# A Nanobody on a Minor Tail Protein: The Interface, Residue by Residue

## The two chains and the site

The target, a minor tail protein (possibly one domain of it): MSTTVIRAIGELTPPPPEPVAVQIVEVHASRIELRAGDQTISVATLFSRGPSWVVDPSIPGVPPCPAFLVTNRSEAIDALTQVGHIYVAAKTGEIK

The starting binder, a nanobody: QVQLVESGGGLVQAGGSLRLSCAASGLTISRYVLGWFRQAPGKEREFVAAIDQGGGTLYADSVKGRFTISRDNSKNTQYLQMNSLKPEDTAVYYCAALRVSRRSGYPPEEYWGQGTQVTVSS

The two are predicted to dock like this:
């Protein structure tokens, strides 16, 4: 009788998590989206004709976060990039 | 039937103060980013101040230190306290409320008041 070391190793090692990838999509002059595949994760929109932008940092499946103001497009992109880092970290941690 | 109704405008001497109010109906302002814009004759509408859902604020450089935006979610009303008024602050002032649409390709929810005249005499 020999239950092999291979079987025990396989049972103790969960499969690696699937990669999580996000992208920033500038939909048009007044709207920027953070996406994962075909899903919109977070959004920034120009407030009227600017200069301020409104960022909705909420992530699907997580309690909503308040939208916040930033002063320009570059800051909106930076904010969505940070939401993207948080989203990826959360998805990676959930798998662990 | 969403309405934003401004009040508190009028004529004031330079150096004076006014408080504008913007009462909302048909929407719950706690879900919106709020703002004030103004338009002087012959000029484009320009940003004045905004307040987000968490209470963070932004101001145009021309009004920083003199104007204060606030919100009272329990009264469904936003305010613009305008101090140290100057003749160049003369304009029609508009309040606005905006909520981001999460659906791709959909515009944000964006509502505007009718405007209230502020006139600052020298």
């Amino acid at each position: 009788m020999s239950t092999t070391v291979i079987r025990a190793i396989g049972e103790l090692t969960p499969p690696p998590p699937e990669p999580v990838a996000v992208q920033i999509v500038e939909v048009h002059a007044s709207r920027i989206e953070l996406r994962a595949g075909d899903q919109t994760i977070s959004v920034a929109t120009l407030f009227s004709r600017g200069p301020s932008w409104v960022v909705d940092p909420s992530i699907p499946g997580v309690p909503p976060c308040p939208a916040f103001l930033v002063t320009n497009r570059s800051e909106a992109i930076d904010a969505l990039t940070q939401v993207g880092h948080i989203y990826v970290a959360a998805k990676t941690g959930e798998i662990k | 039937q969403v309405q934003l109704v401004e009040s508190g405008g009028g004529l004031v001497q330079a150096g004076g103060s006014l408080r504008l109010s913007c009462a909302a109906s048909g929407l719950t302002i706690s879900r919106y980013v709020l703002g004030w814009f103004r338009q002087a004759p012959g000029k484009e509408r320009e940003f004045v101040a905004a307040i987000d859902q968490g209470g963070g604020t932004l101001y145009a450089d021309s009004v920083k230190g003199r104007f204060t935006i606030s919100r009272d979610n329990s009264k469904n009303t936003q305010y613009l306290q305008m101090n140290s008024l100057k003749p160049e602050d003369t304009a029609v002032y508009y309040c606005a409320a905006l909520r981001v649409s999460r659906r791709s390709g959909y515009p944000p929810e964006e509502y505007w008041g009718q405007g209230t005249q502020v006139t600052v005499s020298s």

Structures and binding verdicts alike were calculated from models; nothing here was measured in a laboratory. Residues are numbered sequentially along each chain as shown.

The site on the target combined two kinds of surface. One was greasy: Val43, Phe47, Val54, Phe68 and Leu69. The other was polar and charged, with Arg31, Glu33, Arg35 and Asp56 on strands, and Ser48 and Ser58 in loops.

In the starting model, the binder's Val33 (CDR1), Ala50 (CDR2), and Ala96 and Leu98 (CDR3) all sat against the target's Phe47, with Val33 and Leu98 also reaching Val54. Asp52 and Gln53 in CDR2 hydrogen-bonded to the target's backbone. Further along CDR3, Arg102 formed a salt bridge with Asp56, while the backbones of Ser101, Arg103 and Tyr106 hydrogen-bonded to Arg31. Each mutant below was built on the incumbent, the best design so far.

## CDR2 and the CDR3 loop

The first mutant carried L58V. Leu58, in CDR2, lay against the target's Leu69, Val70 and Thr71. Predicted binding was stronger with valine, so L58V joined the incumbent. Val58 kept Leu69 and Thr71 but let go of Val70, while the binder's Arg102 came up against Ser58 of the target. A shorter aliphatic side chain probably sufficed here, though the contacts alone do not account for the gain.

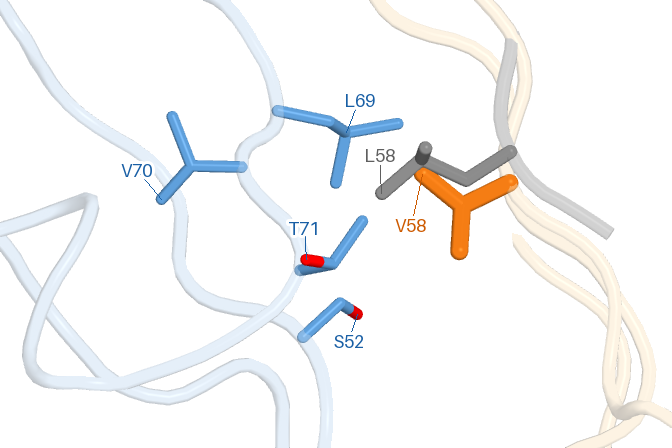
Close-up of L58V, with the old side chain in gray, the new one in orange, and the target's Ser52, Leu69, Val70 and Thr71 in blue. Throughout, dashed lines are the polar contacts of just the one model drawn; the discussion ignores those that don't recur across predictions.

The next mutant moved to CDR3 with S104L. Ser104 was hydrogen-bonded to the target's Glu33 and Arg35. This change was predicted to be strongly deleterious, and Ser104 stayed. Leu104 made only slight contact with Glu33, Arg35 and Thr40, and the backbone hydrogen bond from Arg103 to Arg31 disappeared. Leucine cannot hydrogen-bond through its side chain, which likely left the charged pair poorly matched.

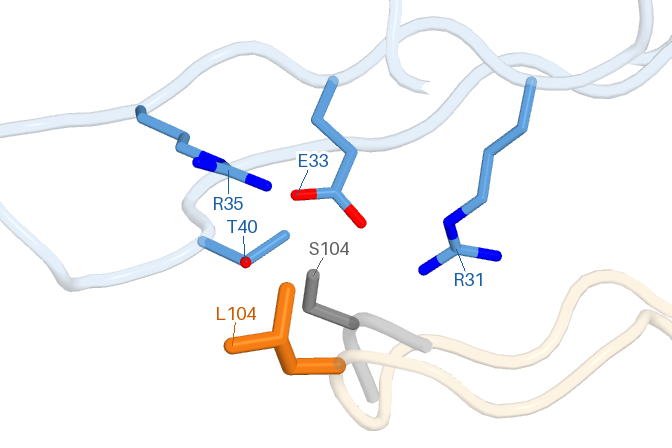
Close-up of S104L beside the target's Arg31, Glu33, Arg35 and Thr40.

A double mutant then combined V58H in CDR2 with P108G in CDR3. Val58 rested on Leu69 and Thr71, and Pro108 made a slight contact with Thr45. By the model, the pair was far less likely to bind, and the incumbent kept both original residues. His58 only grazed Leu69, and Gly108 had no lasting contact, although the binder's Glu110 gained contact with Ser48, including a hydrogen bond to its backbone. A polar ring may suit the greasy surface of Leu69 less well than valine, but the two changes were not separated.

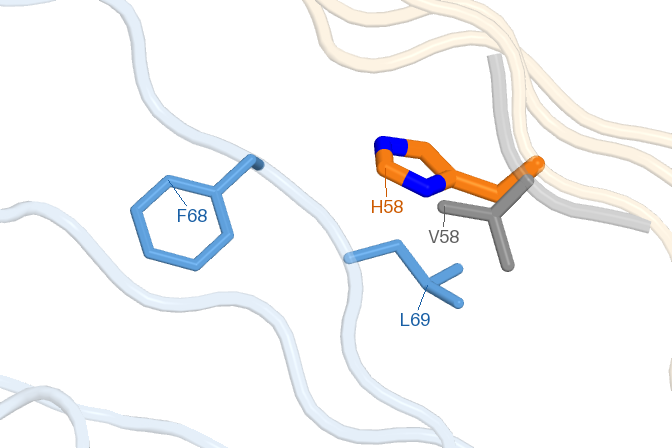
Close-up of V58H near the target's Phe68 and Leu69, with the old binder laid onto the new pose.

Next came D52L, also in CDR2. Asp52 touched Phe68 and Leu69, and its side chain hydrogen-bonded to the backbone of Leu69. Computed binding went down sharply, and Asp52 was retained. The model did not settle on a trustworthy pose, so no new contacts can be described. Leucine could still offer a greasy surface but not the hydrogen bond, and that loss is the likeliest problem.

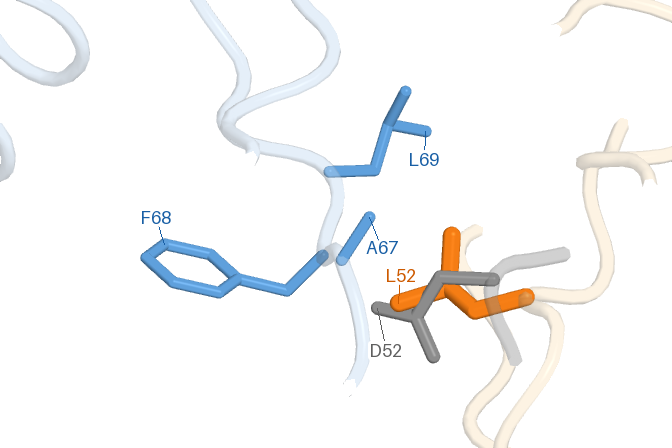
Close-up of D52L with the target's Ala67, Phe68 and Leu69.

## CDR3 from Val100 to Pro108

G105L placed a large side chain where there had been none. Gly105 had touched the target's Arg31 and Glu33 only lightly. The change was predicted to be very harmful, and the glycine remained. Leu105 found no stable partner on the target. Around it, Arg103 lost its backbone hydrogen bond to Arg31 while the backbone of Arg102 gained one, and Arg102 moved off Ser58. The added bulk probably disturbed the loop without earning any contact of its own.

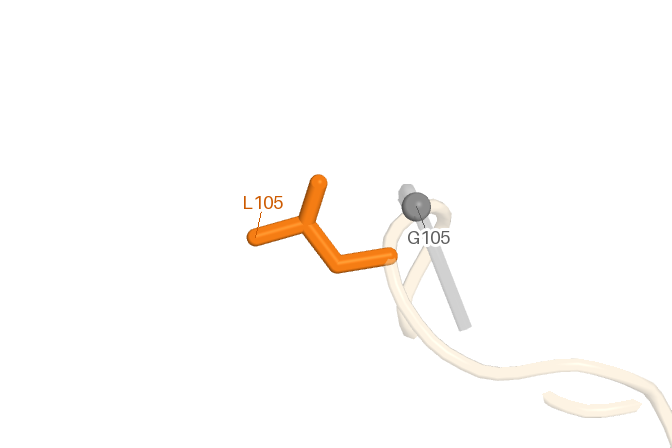
Close-up of G105L, where no target residue is close enough to be drawn.

Another double mutant paired S104G with P108S. The incumbent's Ser104 hydrogen-bonded to Glu33 and Arg35, and Pro108 lightly touched Thr45. Together the changes made predicted binding weaker, and neither was kept. Gly104 merely brushed Glu33 and Thr40, and Ser108 had slight contact with Arg31 and Thr45. Arg102 also lost its hydrogen bond to the backbone of Ile41, though Glu110 gained one to the backbone of Ser48. Glycine has no side chain to replace serine's hydrogen bonds, a plausible part of the decline, but the share owed to P108S is unknown.

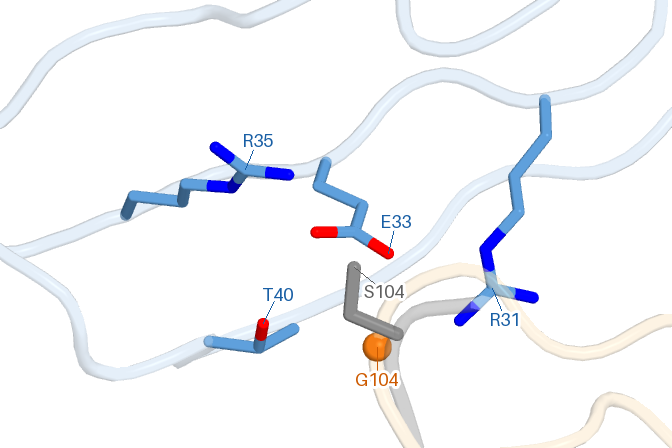
Close-up of S104G with the target's Arg31, Glu33, Arg35 and Thr40.

S101D and Y106T were then tried together. Ser101 and Tyr106 each hydrogen-bonded to the target's Arg31 through the backbone, not the side chain. The model judged this mutant less likely to bind, so the incumbent was unchanged. Yet Asp101 and Thr106 both kept those backbone bonds, Gly105 gained one to Glu33, and Pro108 settled against Thr45. The contacts do not explain the loss. They do show that placing a negative charge near an arginine does not guarantee a salt bridge.

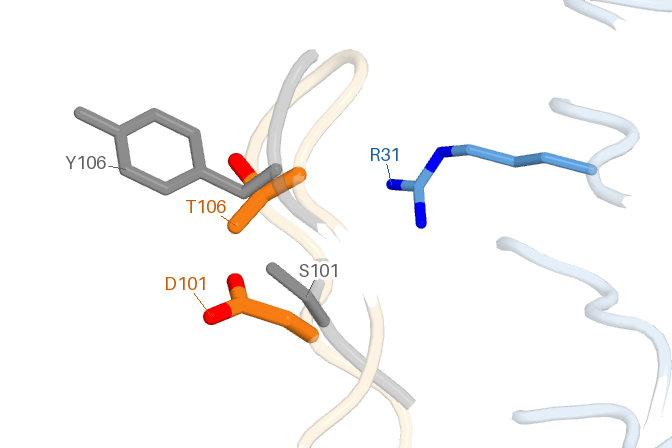
Close-up of S101D and Y106T around the target's Arg31.

Position 104 was tested again with S104M, replacing the serine that hydrogen-bonded to Glu33 and Arg35. The change was predicted to be deleterious, though less severely than S104L, and serine stayed. Met104 did make contacts, lying along Arg35, Asp38 and Gln39, and the backbone of Gly105 gained a hydrogen bond to Glu33. A likely reason is that methionine set a nonpolar chain among polar and charged residues and gave up serine's hydrogen bonds.

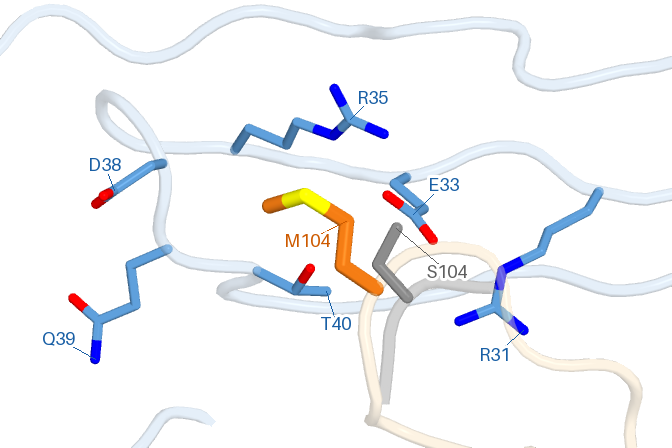
Close-up of S104M with the target's Arg31, Glu33, Arg35, Asp38, Gln39 and Thr40.

V100P and P108N changed both ends of this stretch at once. Val100 lay against Val43, Thr45, Val54 and Asp56, while Pro108 had its slight contact with Thr45. The pair was predicted to be beneficial, and both changes entered the incumbent. Pro100 kept Thr45, Val54 and Asp56 but left Val43, and Asn108 both hydrogen-bonded to Thr45 and rested against it. Arg103 lost its backbone bond to Arg31. The polar side chain of asparagine suits threonine, and proline may have stiffened the loop, but the gain belongs to the pair until each is tested alone.

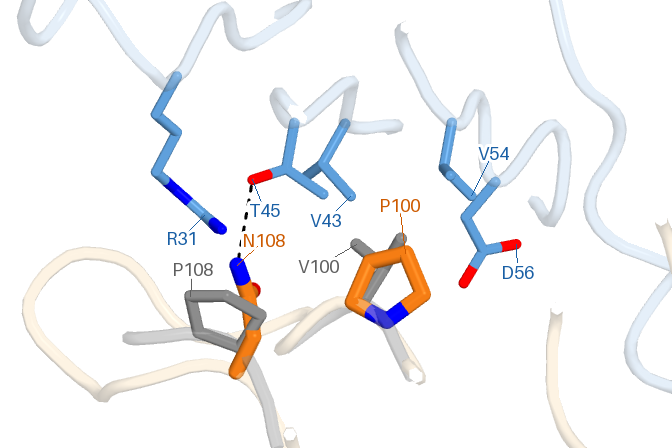
Close-up of V100P and P108N with the target's Arg31, Val43, Thr45, Val54 and Asp56.

## CDR1 and CDR2 over the greasy patch

The next mutant joined V33F in CDR1 to A50K in CDR2. Val33 touched Phe47, Val54 and Leu69, and Ala50 touched Phe47 and Leu69. Predicted binding was much weaker, and the incumbent kept its two small residues. Phe33 shifted toward Ala67 and Phe68 while holding Val54 and Leu69, but neither it nor Lys50 touched Phe47. Ala96 lost Phe47 as well, and the binder's Arg45 came close to the target's Arg49, two like charges. Extra bulk and a positive charge on a greasy patch probably cost the close fit around Phe47, though the two effects cannot be divided.

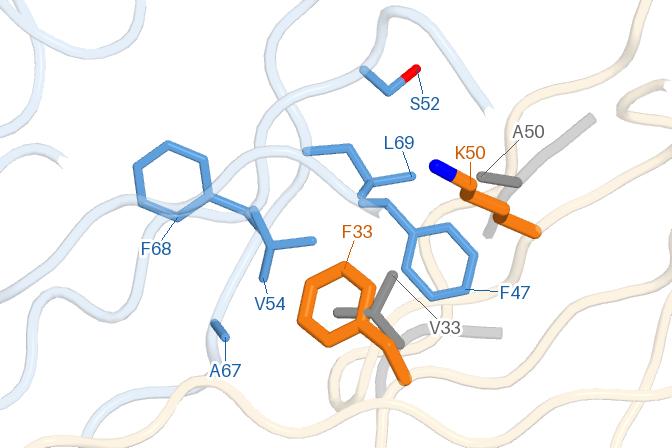
Close-up of V33F and A50K with the target's Phe47, Ser52, Val54, Ala67, Phe68 and Leu69.

## CDR3 beside Arg31 and Asp56

S101D returned, this time with S104G. Ser101 still held Arg31 through its backbone, and Ser104 still hydrogen-bonded to Glu33 and Arg35. Computed binding went down, and both serines remained. Asp101 preserved the backbone bond, but Gly104 only skimmed Arg31 and Glu33. Asn108 gained a hydrogen bond to Arg31, and Arg102 drew against Asp56. Those gains evidently did not compensate, perhaps because the side-chain hydrogen bonds of Ser104 were gone.

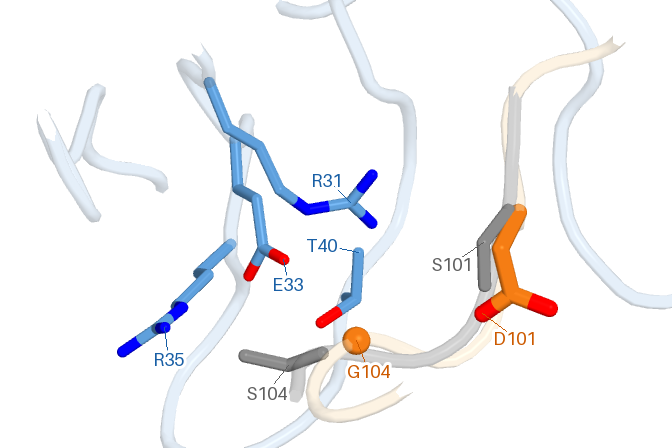
Close-up of S104G and S101D with the target's Arg31, Glu33, Arg35 and Thr40.

R102E was then combined with S104L. Arg102 was among the busiest residues of the incumbent: its side chain bridged to Asp56, hydrogen-bonded to the backbones of Ile41 and Ser58, and lay against Ser58. Ser104 had its usual bonds to Glu33 and Arg35. This mutant was far less likely to bind, by the model, and was set aside. No reliable pose emerged, so its contacts cannot be read. Glutamate would bring a negative charge toward the negative Asp56, a likely source of repulsion, but S104L had already scored very poorly alone.

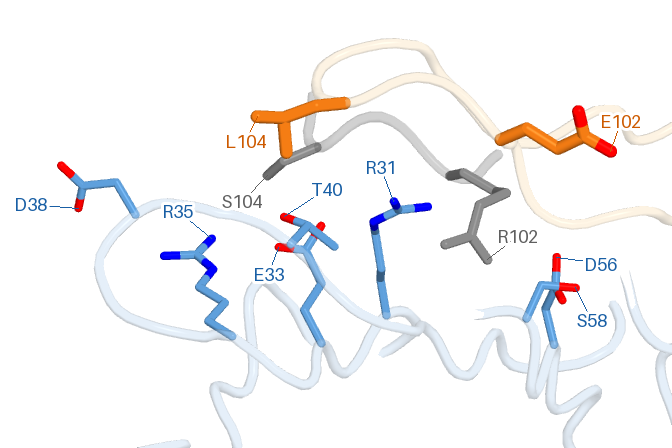
Close-up of R102E and S104L with the target's Arg31, Glu33, Arg35, Asp38, Thr40, Asp56 and Ser58.

## Around Phe47 and Val54

Q53R in CDR2 came with L98Y in CDR3. Gln53 lay against Pro66 and Ala67 and hydrogen-bonded to the backbone of Ala67, while Leu98 nestled against Phe47 and Val54. The combination was predicted to be severely harmful, and the incumbent stood. Tyr98 held both greasy neighbors and added hydrogen bonds to Thr45 and to the backbone of Leu46. Arg53, however, kept only Pro66, and nearby Ser104 lost Arg35, Asn108 its hydrogen bond to Thr45, and Pro100 its contact with Asp56. The lost glutamine bond and the bulk of tyrosine are both plausible causes, and this mutant cannot choose between them.

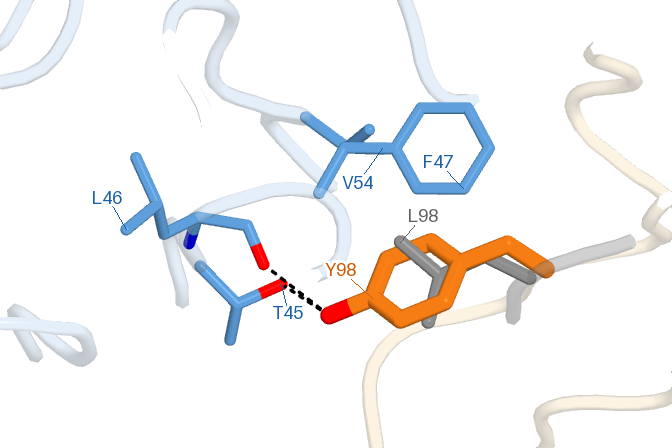
Close-up of L98Y with the target's Thr45, Leu46, Phe47 and Val54.

I29V trimmed a CDR1 residue that had no lasting contact with the target. The change was predicted to be neutral, and isoleucine was left in place. Val29 made no lasting contact either, which fits a small swap between similar aliphatic residues away from the interface.

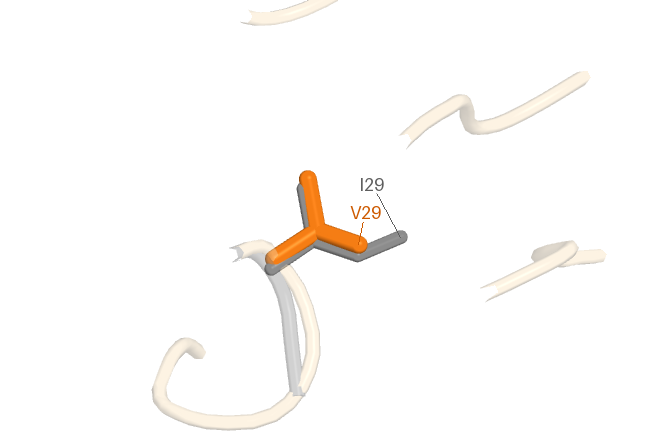
Close-up of I29V, where no target residue is close enough to be drawn.

A96G and P100V followed as a pair. Ala96 sat against Phe47, and Pro100 against Thr45, Val54 and Asp56. Predicted binding was weaker, so alanine and proline were both kept. Gly96 hardly met Phe47, whereas Val100 recovered Val43 on top of Pro100's three partners. Ser104 lost its bond to Glu33, and Arg45 again neared Arg49. Losing alanine's small greasy contact may have hurt, but the return to valine was not tested separately.

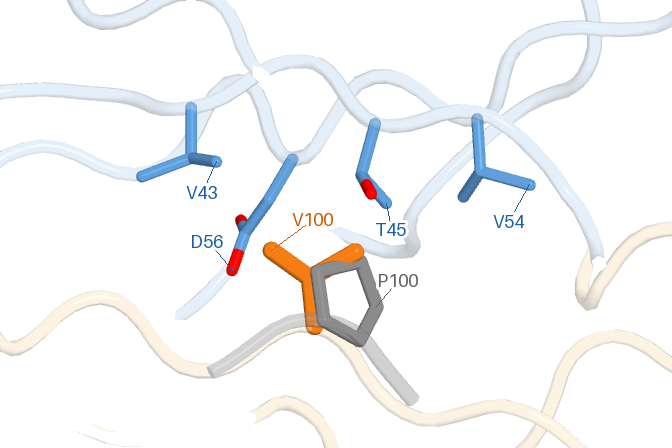
Close-up of P100V with the target's Val43, Thr45, Val54 and Asp56.

L98H revisited the center of the patch, where Leu98 touched Phe47 and Val54. With histidine, computed binding went up, and L98H was carried forward. His98 kept both greasy contacts and added a hydrogen bond to Thr45. Glu110 also reached Phe47 and hydrogen-bonded to the backbone of Ser48, while Ser104 lost Arg35 and Asn108 its hydrogen bond to Thr45. Histidine is both aromatic and polar, so it could plausibly serve the greasy residues and the threonine together.

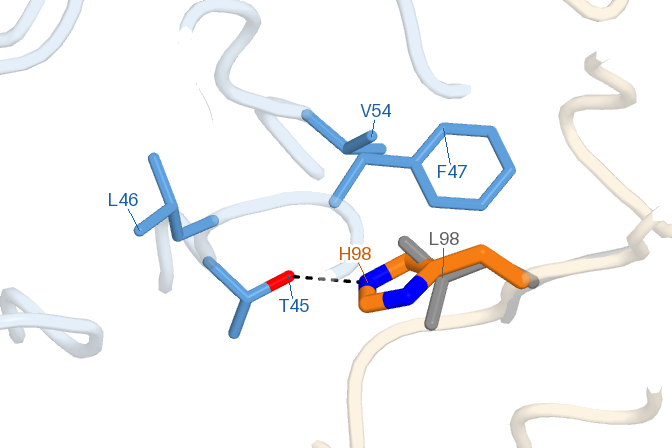
Close-up of L98H with the target's Thr45, Leu46, Phe47 and Val54.

## The best design

The last incumbent was the best design overall, carrying L58V, V100P, P108N and L98H: QVQLVESGGGLVQAGGSLRLSCAASGLTISRYVLGWFRQAPGKEREFVAAIDQGGGTVYADSVKGRFTISRDNSKNTQYLQMNSLKPEDTAVYYCAAHRPSRRSGYPNEEYWGQGTQVTVSS

Its predicted binding was much stronger than the starting design's, and its interface was modelled with confidence.

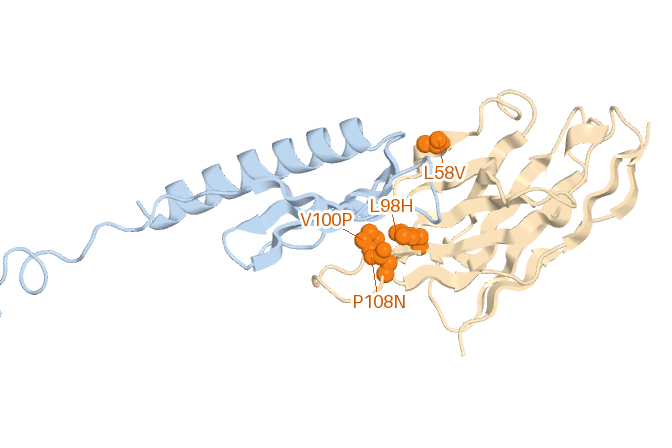
The whole final complex, with the target in pale blue, the binder in pale orange, and the side chains that differ from the start as orange spheres.

## What this target wants from a binder

The predictions favored a compact, greasy center with polar contacts around it. Against Phe47, Val54 and Leu69, they favored small residues at 33, 50 and 96, though each was tested only in a pair. Position 58 favored valine over leucine, and histidine fared badly there alongside P108G. Position 98 favored a side chain that could touch Phe47 and Val54 and also hydrogen-bond to Thr45. Histidine did so successfully, while tyrosine's poor showing was entangled with Q53R.

Around that center, Asp52 looked essential for its hydrogen bond to the backbone of Leu69. Position 104 favored a small, polar serine facing Glu33 and Arg35: leucine and methionine each failed alone, and glycine fell short in two pairs. Gly105 was best left without a side chain. A positive residue at 102, opposite Asp56, and glutamine at 53 made good chemical sense, but their replacements were tested only in pairs. The same caution applies to proline at 100 and asparagine at 108, which succeeded together.

The predictions therefore advise against greasy side chains facing the charged strands, bulk at Gly105, and the loss of side chains that hydrogen-bond to the target's backbone. They also counsel restraint with S101D, which appeared in two weaker pairs without ever forming a salt bridge to Arg31.